Nanobody substitutions against a DUF4168 domain-containing protein

Target, a DUF4168 domain-containing protein from Hymenobacteraceae: MMNTLLKNLLICAGLLLTLAAQGQDLKNNPRLQERLLQVKLREIQKTLMLSDDKMKALTPIYKRYDNEITTIHKNRQVKGQGTNINNLTSEEADKLVVQQLDNAVKMSTVRKNYYSEFKTVLTPQQVMAMFRAEAQIRRRVMMEMRRRLENRTK

Starting nanobody, numbered sequentially along the chain: QVKLEESGGGLVQAGRSLRLSCAASEHTYPIISMGWFRQAPGKERESVAVIMGSDGIISYADSVKGRFTISRDNAKKTLYLQMNSLKPEDTAVYYCAALVDRDTLELSWGQGTQVTVSS

Predicted complex (target, then binder):
């Protein structure tokens, strides 16, 4: 568990550095943002084994939810982008810890606000499973972004 | 590639029970989710019961709640469906499905086992 989390963090840090250098235009690409959303939706449907009808009903709700979650993540990544943990001063580490805690509160607030909407389509058990799958969803999105950057540089 | 083999189907009278088994083999990745689906003649395949994600969160179709119980034996890599108080409406081919933790998001399906409930 711990070694897996560290490996995932190091891989994500390396990917983020590459994406920052090459991906500025990709972040503003509406077609890429739509593609990443479709990757997330496919992961949710498969993990929860939802029917196409349920996914059709879920999609507009999830799209709005995902936009709010993504905005929170983008703000954190821009401020902490490229920072090596072992090179941080105590003052820099303090700012990042406070920022991470603020973002966690924002994330929980968004999830709480959307829970009633998700329940119009999903059972509470399905919503719980969707929220718990978010780490897997993030990993899938990072792989898709890596694949697209590799294809552009070839 | 995970292989799924269902067993335990058959013909039973209404009100009786059956237990379906699904053996999972030939996979190198952890299984994320497993579930039972069914398809009656002329109908679309529908979810019956699913164990979702690494936390094993279970969801049942409304039509089977209280009568069916899904469970998993991780040591034997086997999924079960205990079907009690069977009704003629439960008549269908029952399929096992699994999602493994790898880059491709493909469900694997078993061949199906017939359950027929006579009145």
């Amino acid at each position: 568990m711990m070694n897996t989390l560290l490996k995932n963090l190091l891989i994500c840090a390396g990917l983020l550095l590459t994406l920052a250098a090459q991906g500025q235009d990709l972040k503003n690409n509406p077609r890429l943002q739509e593609r990443l959303l479709q990757v997330k939706l496919r992961e949710i449907q498969k993990t929860l084994m939802l029917s196409d009808d349920k996914m059709k009903a879920l999609t507009p709700i999830y799209k709005r939810y995902d936009n709010e979650i993504t905005t929170i993540h983008k703000n954190r990544q821009v401020k902490g982008q490229g920072t090596n943990i072992n090179n941080l001063t105590s003052e820099e580490a303090d700012k990042l810890v406070v920022q991470q805690l603020d973002n966690a509160v924002k994330m929980s607030t968004v999830r709480k606000n959307y829970y009633s909407e998700f329940k119009t389509v999903l059972t509470p058990q399905q919503v719980m499973a969707m929220f718990r799958a978010e780490a897997q969803i993030r990993r899938r999105v990072m792989m898709e972004m890596r694949r697209r950057l590799e294809n552009r540089t070839k | 590639q995970v292989k799924l083999e269902e067993s335990g189907g058959g013909l039973v009278q209404a009100g009786r029970s059956l237990r379906l088994s699904c053996a999972a083999s030939e996979h190198t990745y952890p299984i994320i989710s497993m579930g039972w689906f069914r398809q009656a003649p002329g109908k679309e395949r529908e979810s019956v019961a699913v164990i979702m994600g690494s936390d094993g969160i279970i969801s049942y179709a409304d039509s089977v709640k209280g009568r069916f119980t899904i469970s998993r034996d991780n040591a034997k890599k086997t999924l079960y469906l205990q079907m009690n108080s069977l009704k003629p409406e439960d008549t269908a081919v029952y399929y096992c499905a699994a999602l493994v933790d790898r880059d491709t998001l493909e469900l694997s399906w078993g061949q199906g086992t017939q359950v027929t409930v006579s009145s």

All structures were modeled, and the effects on binding are predictions that no experiment has checked.

Trial 1. S33N/V50L changed CDR1 Ser33, which hydrogen-bonded to the backbone of target Thr47, and CDR2 Val50, which packed against target Met49. The variant ranked far worse than the starting sequence and could not be placed reliably. Either larger side chain may have crowded this stretch of the target.

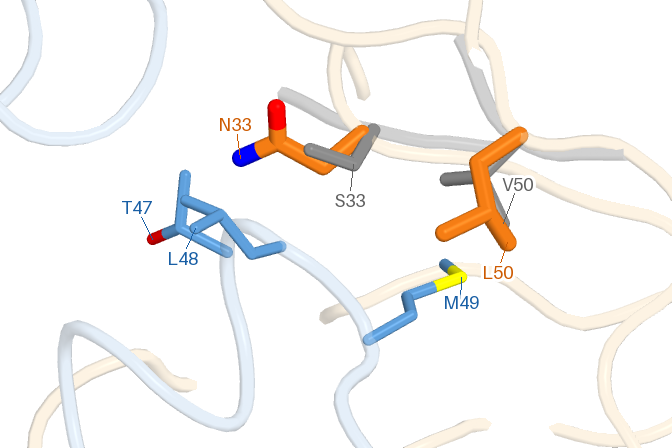
S33N/V50L overlaid on the earlier pose near target Thr47, Leu48 and Met49, with old side chains gray, new ones orange and target residues blue. Throughout, dashed lines are the polar contacts of just the one model drawn; a bond that most other predictions lack is treated as absent in the text.

Trial 2. G35M added a side chain at CDR1 Gly35, which grazed target Met49. This was predicted to diminish binding sharply, and no dependable complex emerged. Glycine probably left room that Met49 needed.

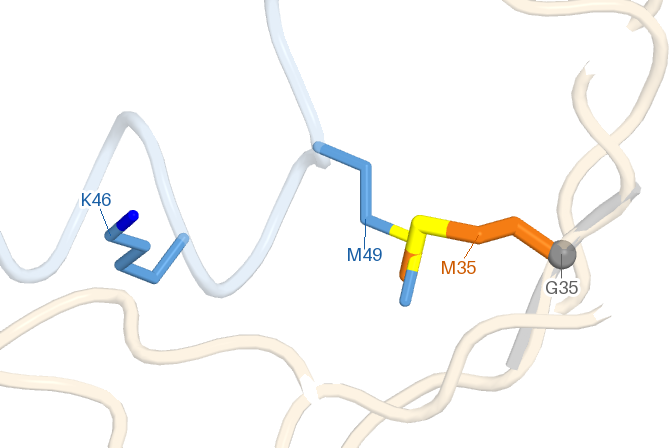
G35M overlaid on the earlier pose beside target Lys46 and Met49.

Trial 3. S33T/L99V altered Ser33, the partner of target Thr47, and CDR3 Leu99, which lay against target Lys46. The pair ranked better and became the parent sequence. Thr33 kept the hydrogen bond and added packing on target Thr47 and Met49, while Val99 still met Lys46. Binder Arg102 gained a backbone hydrogen bond to Lys46, though binder Leu107 stopped packing on Met49. The small branched residues may have fitted more snugly.

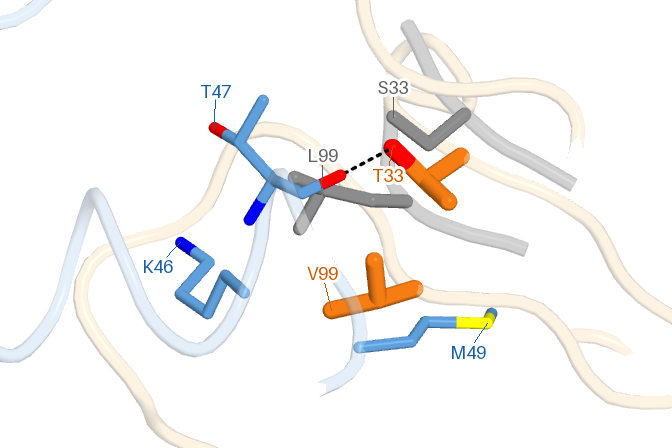
S33T/L99V with target Lys46, Thr47 and Met49.

Trial 4. I57V/S59K replaced two CDR2 residues: Ile57, which rested on target Gln125, Met128, Ala129 and Arg132, and Ser59, which brushed target Thr123, Gln125 and Gln126. Predicted binding diminished greatly, with no settled binding mode. Reduced nonpolar contact, a long charged lysine, or both could have been responsible.

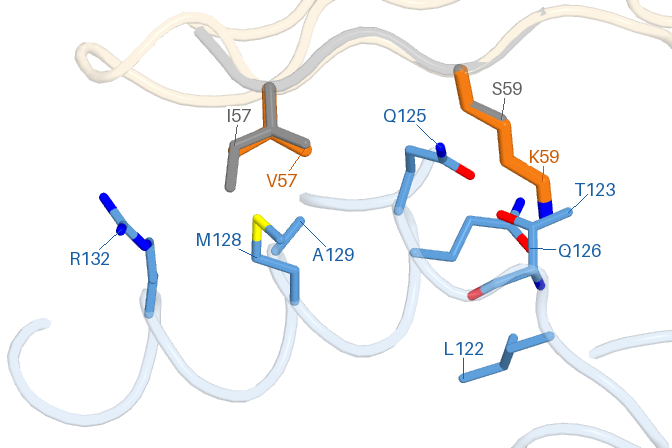
I57V/S59K overlaid on the earlier pose near target Thr123, Gln125, Gln126, Met128, Ala129 and Arg132.

Trial 5. I57A alone cut back the isoleucine lying along that same target helix. It ranked far worse than the parent sequence, and its placement was uncertain. The hydrophobic bulk of Ile57 appeared necessary to cover target Met128 and Ala129.

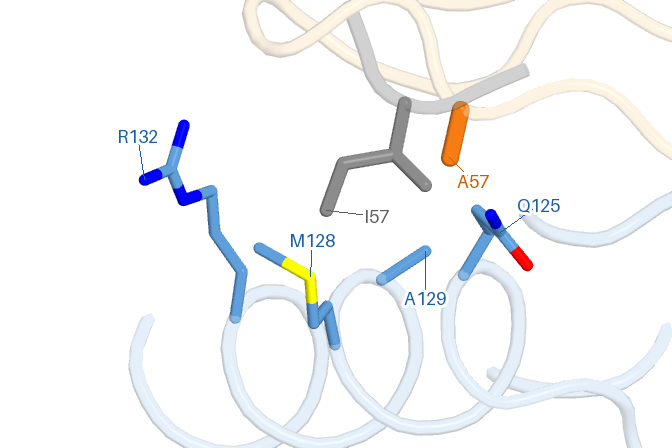
I57A with target Gln125, Met128, Ala129 and Arg132.

Trial 6. T33S/M52F/V99L/V100L restored the starting residues at 33 and 99, near target Thr47 and Lys46. It also replaced CDR2 Met52, which packed on target Leu48, Gln125, Gln126 and Ala129, and Val100, whose backbone bonded to Lys46. The set was predicted to diminish binding severely and gave no trustworthy pose. A rigid ring may have fitted poorly where flexible methionine had been, but that substitution was not isolated.

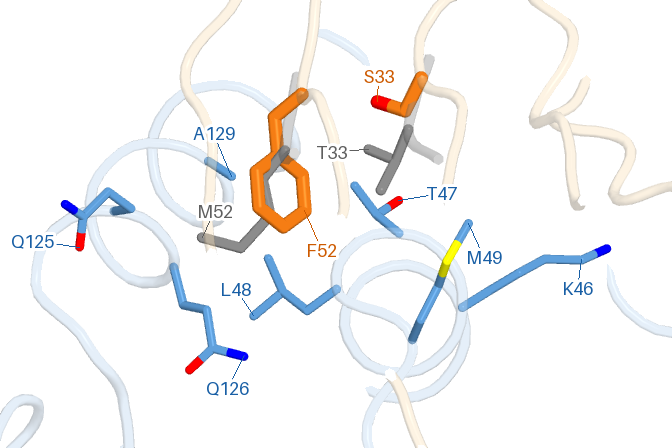
T33S and M52F with target Lys46 through Met49, Gln125, Gln126 and Ala129.

Trial 7. D55W/L105Y replaced CDR2 Asp55, salt-bridged to target Arg132, and CDR3 Leu105, which packed on target Arg42, Gln45 and Lys46. Together they were predicted to boost binding and were carried forward. The nanobody shifted, with Trp55 lying against target Thr47, Arg132 and Ala133. Tyr105 packed on target Leu5, Glu43 and Lys46 and hydrogen-bonded to Glu43, while binder Ser59 gained a bond to target Thr123. Broad aromatic contact apparently outweighed the salt bridges lost from Asp55 and from binder Asp101 to target Arg139.

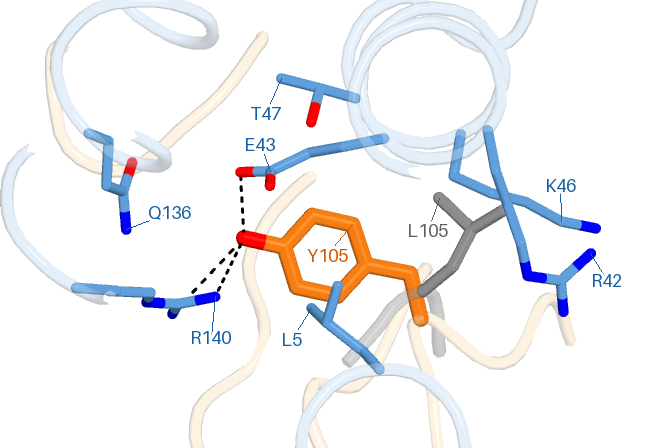
L105Y with target Leu5, Arg42, Glu43, Lys46, Thr47, Gln136 and Arg140.

Trial 8. S59N lengthened the serine now hydrogen-bonded to target Thr123. The variant ranked better and took over as the parent sequence. Asn59 retained the bond and added packing on target Thr123 and Gln126, although binder Thr104 loosened from target Thr4. The neutral amide probably filled this polar site more fully.

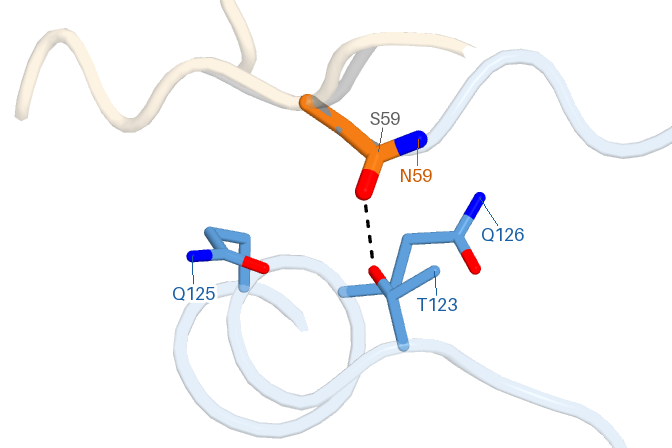
S59N with target Thr123, Gln125 and Gln126.

Trial 9. V99L/D101S/R102N/T104H reworked CDR3. Val99 had packed on target Lys46 and Met49, Asp101 and the Arg102 backbone had bonded to target Asn3, and Thr104 had skimmed Asn3 and Thr4. The result ranked worse. Leu99 packed on Lys46 alone, Ser101 bonded to Asn3 through its backbone, and Asn102 and His104 made only glancing contact. These losses may have outweighed new contacts from binder Tyr105 to Lys46 and binder Leu107 to Met49.

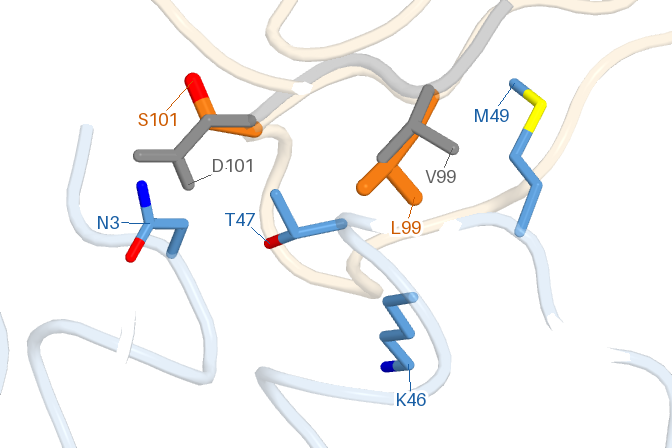
V99L and D101S with target Asn3, Lys46, Thr47 and Met49.

Trial 10. T33S/V100Y/T104S/L107Q changed Thr33, which contacted target Thr47 and Met49, and three CDR3 residues. Val100 had no consistent partner, Thr104 grazed target Asn3 and Thr4, and Leu107 grazed target Lys46 and Met49. The combination was predicted to boost binding and became the parent sequence. Ser33 kept the Thr47 bond and Met49 packing, while Tyr100 and Gln107 made little or no contact. Ser104 and the binder's Tyr105 backbone bonded to target Arg42, and the binder's Asp103 backbone to Thr4. These bonds plausibly steadied CDR3, though no single substitution could be credited.

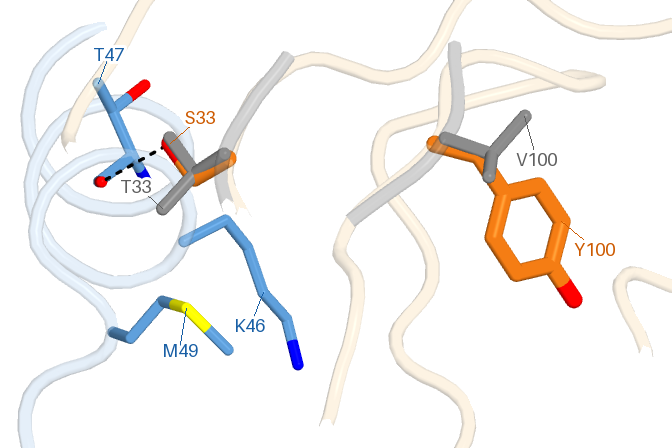
T33S and V100Y with target Lys46, Thr47 and Met49.

Trial 11. G35V/D103N replaced the glycine beside target Met49 and the aspartate whose backbone bonded to target Thr4. Ranking far worse, the variant lacked a credible pose. Crowding at position 35 would agree with trial 2, although Asn103 could also have contributed.

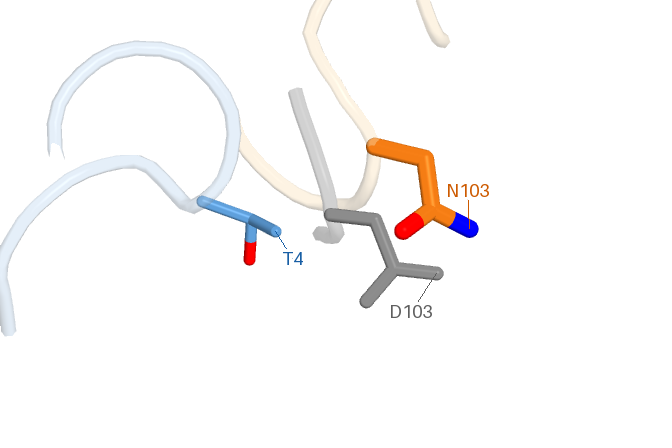
D103N overlaid on the earlier pose beside target Thr4.

Trial 12. N59K/D101F exchanged Asn59, which engaged target Thr123 and Gln126, and Asp101, which lightly touched target Met1 and Asn3. A steep drop in binding was predicted, and the complex was poorly defined. As in trial 4, lysine may have been too long for the Thr123 site, but it was never tested alone.

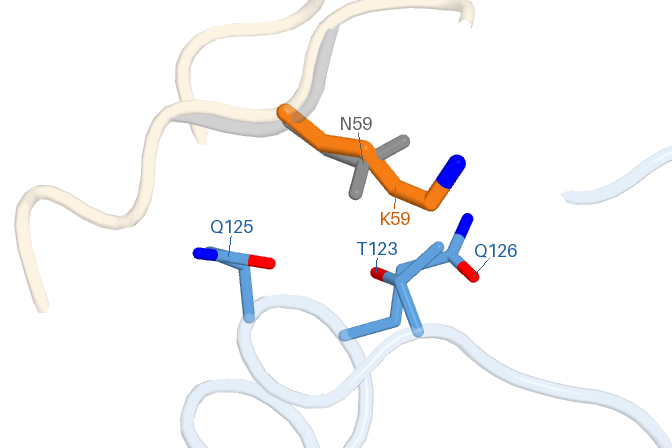
N59K overlaid on the earlier pose near target Thr123, Gln125 and Gln126.

Trial 13. I58V/D103S shortened CDR2 Ile58, in faint contact with target Gln125, and Asp103, bonded through its backbone to target Thr4. The variant ranked about level with the parent sequence, which was retained. Val58 still brushed Gln125, whereas Ser103 had no steady partner, suggesting that the bonds to Thr4 were dispensable.

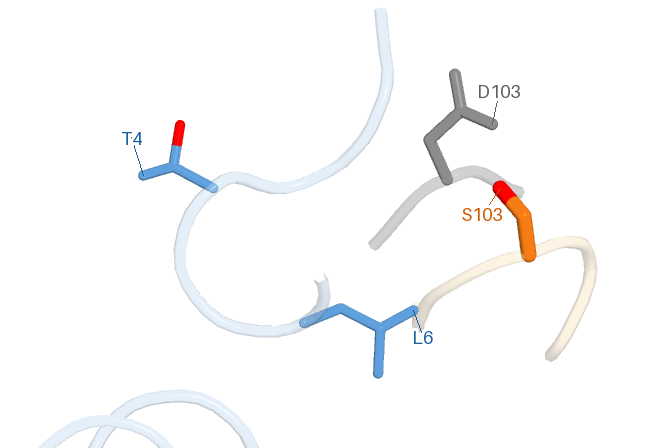
D103S with target Thr4 and Leu6.

Trial 14. V50F/Y105N replaced Val50, against target Met49, and Tyr105, which packed on target Glu43 and Lys46 and bonded to Arg42. The pair was predicted to diminish binding greatly. The nanobody moved, putting Phe50 on target Ala129, while Asn105 bonded to target Glu43, Lys46 and Gln136. Binder Ser33 lost its packing on Met49, and binder Met52 left target Leu48 and Gln125. New polar contacts apparently could not replace that packing.

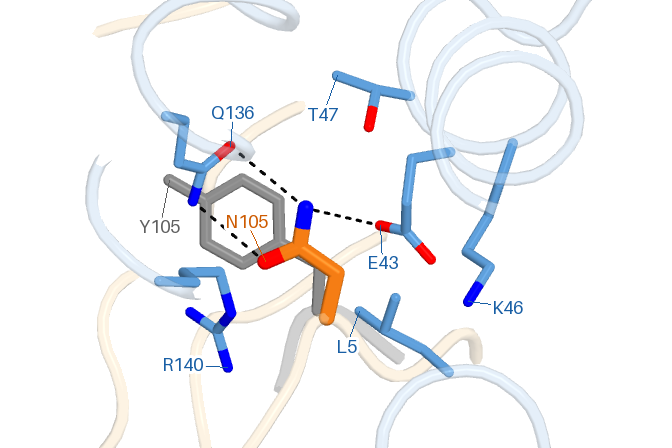
Y105N, with the old binder overlaid on the new pose, near target Leu5, Glu43, Lys46, Thr47, Gln136 and Arg140.

Trial 15. S33R/S104D put charges in place of two serines, hydrogen-bonded to target Thr47 and Arg42 respectively. The design ranked far worse, with no reliable orientation on the target. Aspartate could in principle pair with Arg42, so a bulky arginine beside target Met49 seemed the likelier cause.

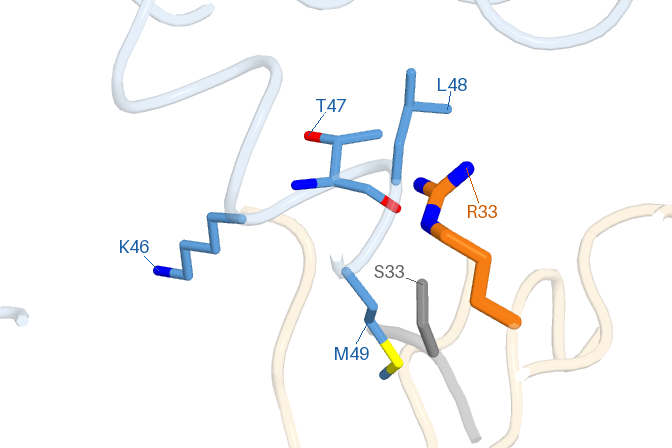
S33R with target Lys46, Thr47, Leu48 and Met49.

Trial 16. Y105W enlarged the ring that rested on target Glu43 and Lys46. On its own, this was predicted to diminish binding. Trp105 only skimmed target Thr4, Arg42 and Lys46, and binder Ser104 lost its bond to Arg42. The indole probably could not seat where tyrosine had.

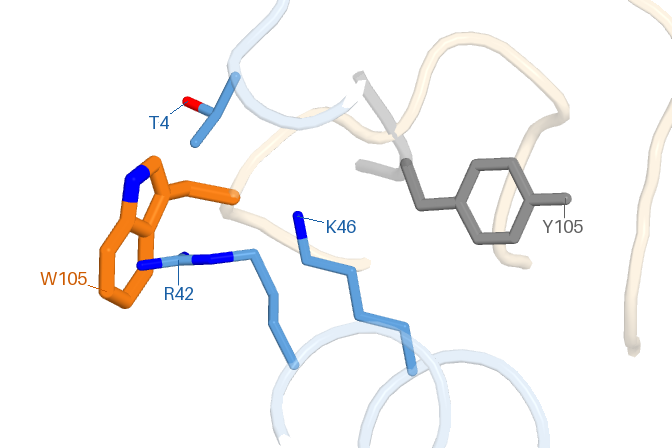
Y105W, with the old binder overlaid on the new pose, near target Thr4, Arg42 and Lys46.

Trial 17. S33N/V50L/M52L/A98N changed Ser33, Val50 and Ala98, which all bordered target Met49, and Met52, which spanned target Leu48, Gln125, Gln126 and Ala129. This variant ranked far worse and yielded no convincing complex. It included the pair from trial 1, so crowding near Met49 was again plausible, and the other substitutions could not be judged separately.

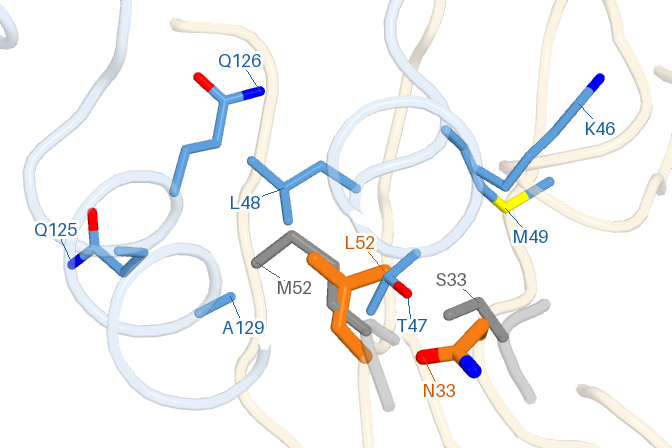
S33N and M52L overlaid on the earlier pose near target Lys46 through Met49, Gln125, Gln126 and Ala129.

The best design came from trial 10 and carried D55W/S59N/L99V/V100Y/T104S/L105Y/L107Q. It ranked far better than the starting nanobody, with a confidently modeled interface.

Final sequence: QVKLEESGGGLVQAGRSLRLSCAASEHTYPIISMGWFRQAPGKERESVAVIMGSWGIINYADSVKGRFTISRDNAKKTLYLQMNSLKPEDTAVYYCAAVYDRDSYEQSWGQGTQVTVSS

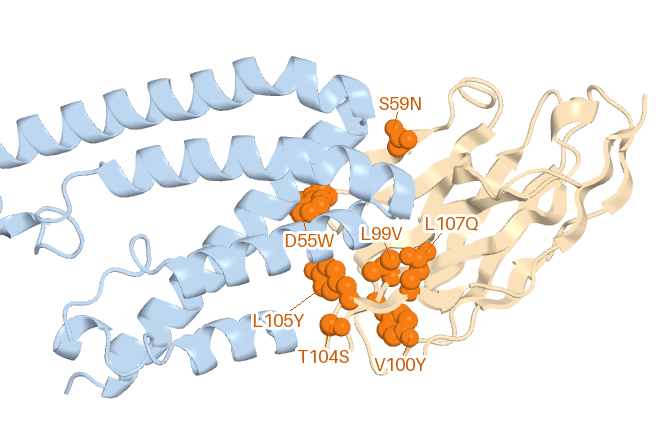
The final complex, with the target pale blue, the binder pale orange and side chains that differ from the start as orange spheres.

The predictions favored a close fit around target Met49, supplied by binder Phe37, Val50 and Val99, with glycine at 35 and serine or threonine at 33 bonding to the target's Thr47 backbone. Along the target helix from Gln125 to Gln136, they favored nonpolar coverage by binder Met52, Ile57 and Trp55, with a neutral asparagine at 59 reaching target Thr123. In CDR3, they favored tyrosine at 105 against target Glu43 and Lys46, beside a serine at 104 bonding to target Arg42.

The clearest things to avoid, each predicted to diminish binding alone, were methionine at binder position 35, alanine at 57 and tryptophan at 105. Residues larger than threonine at 33 or valine at 50, replacements for Met52, and lysine at 59 also fared poorly, though only in combinations.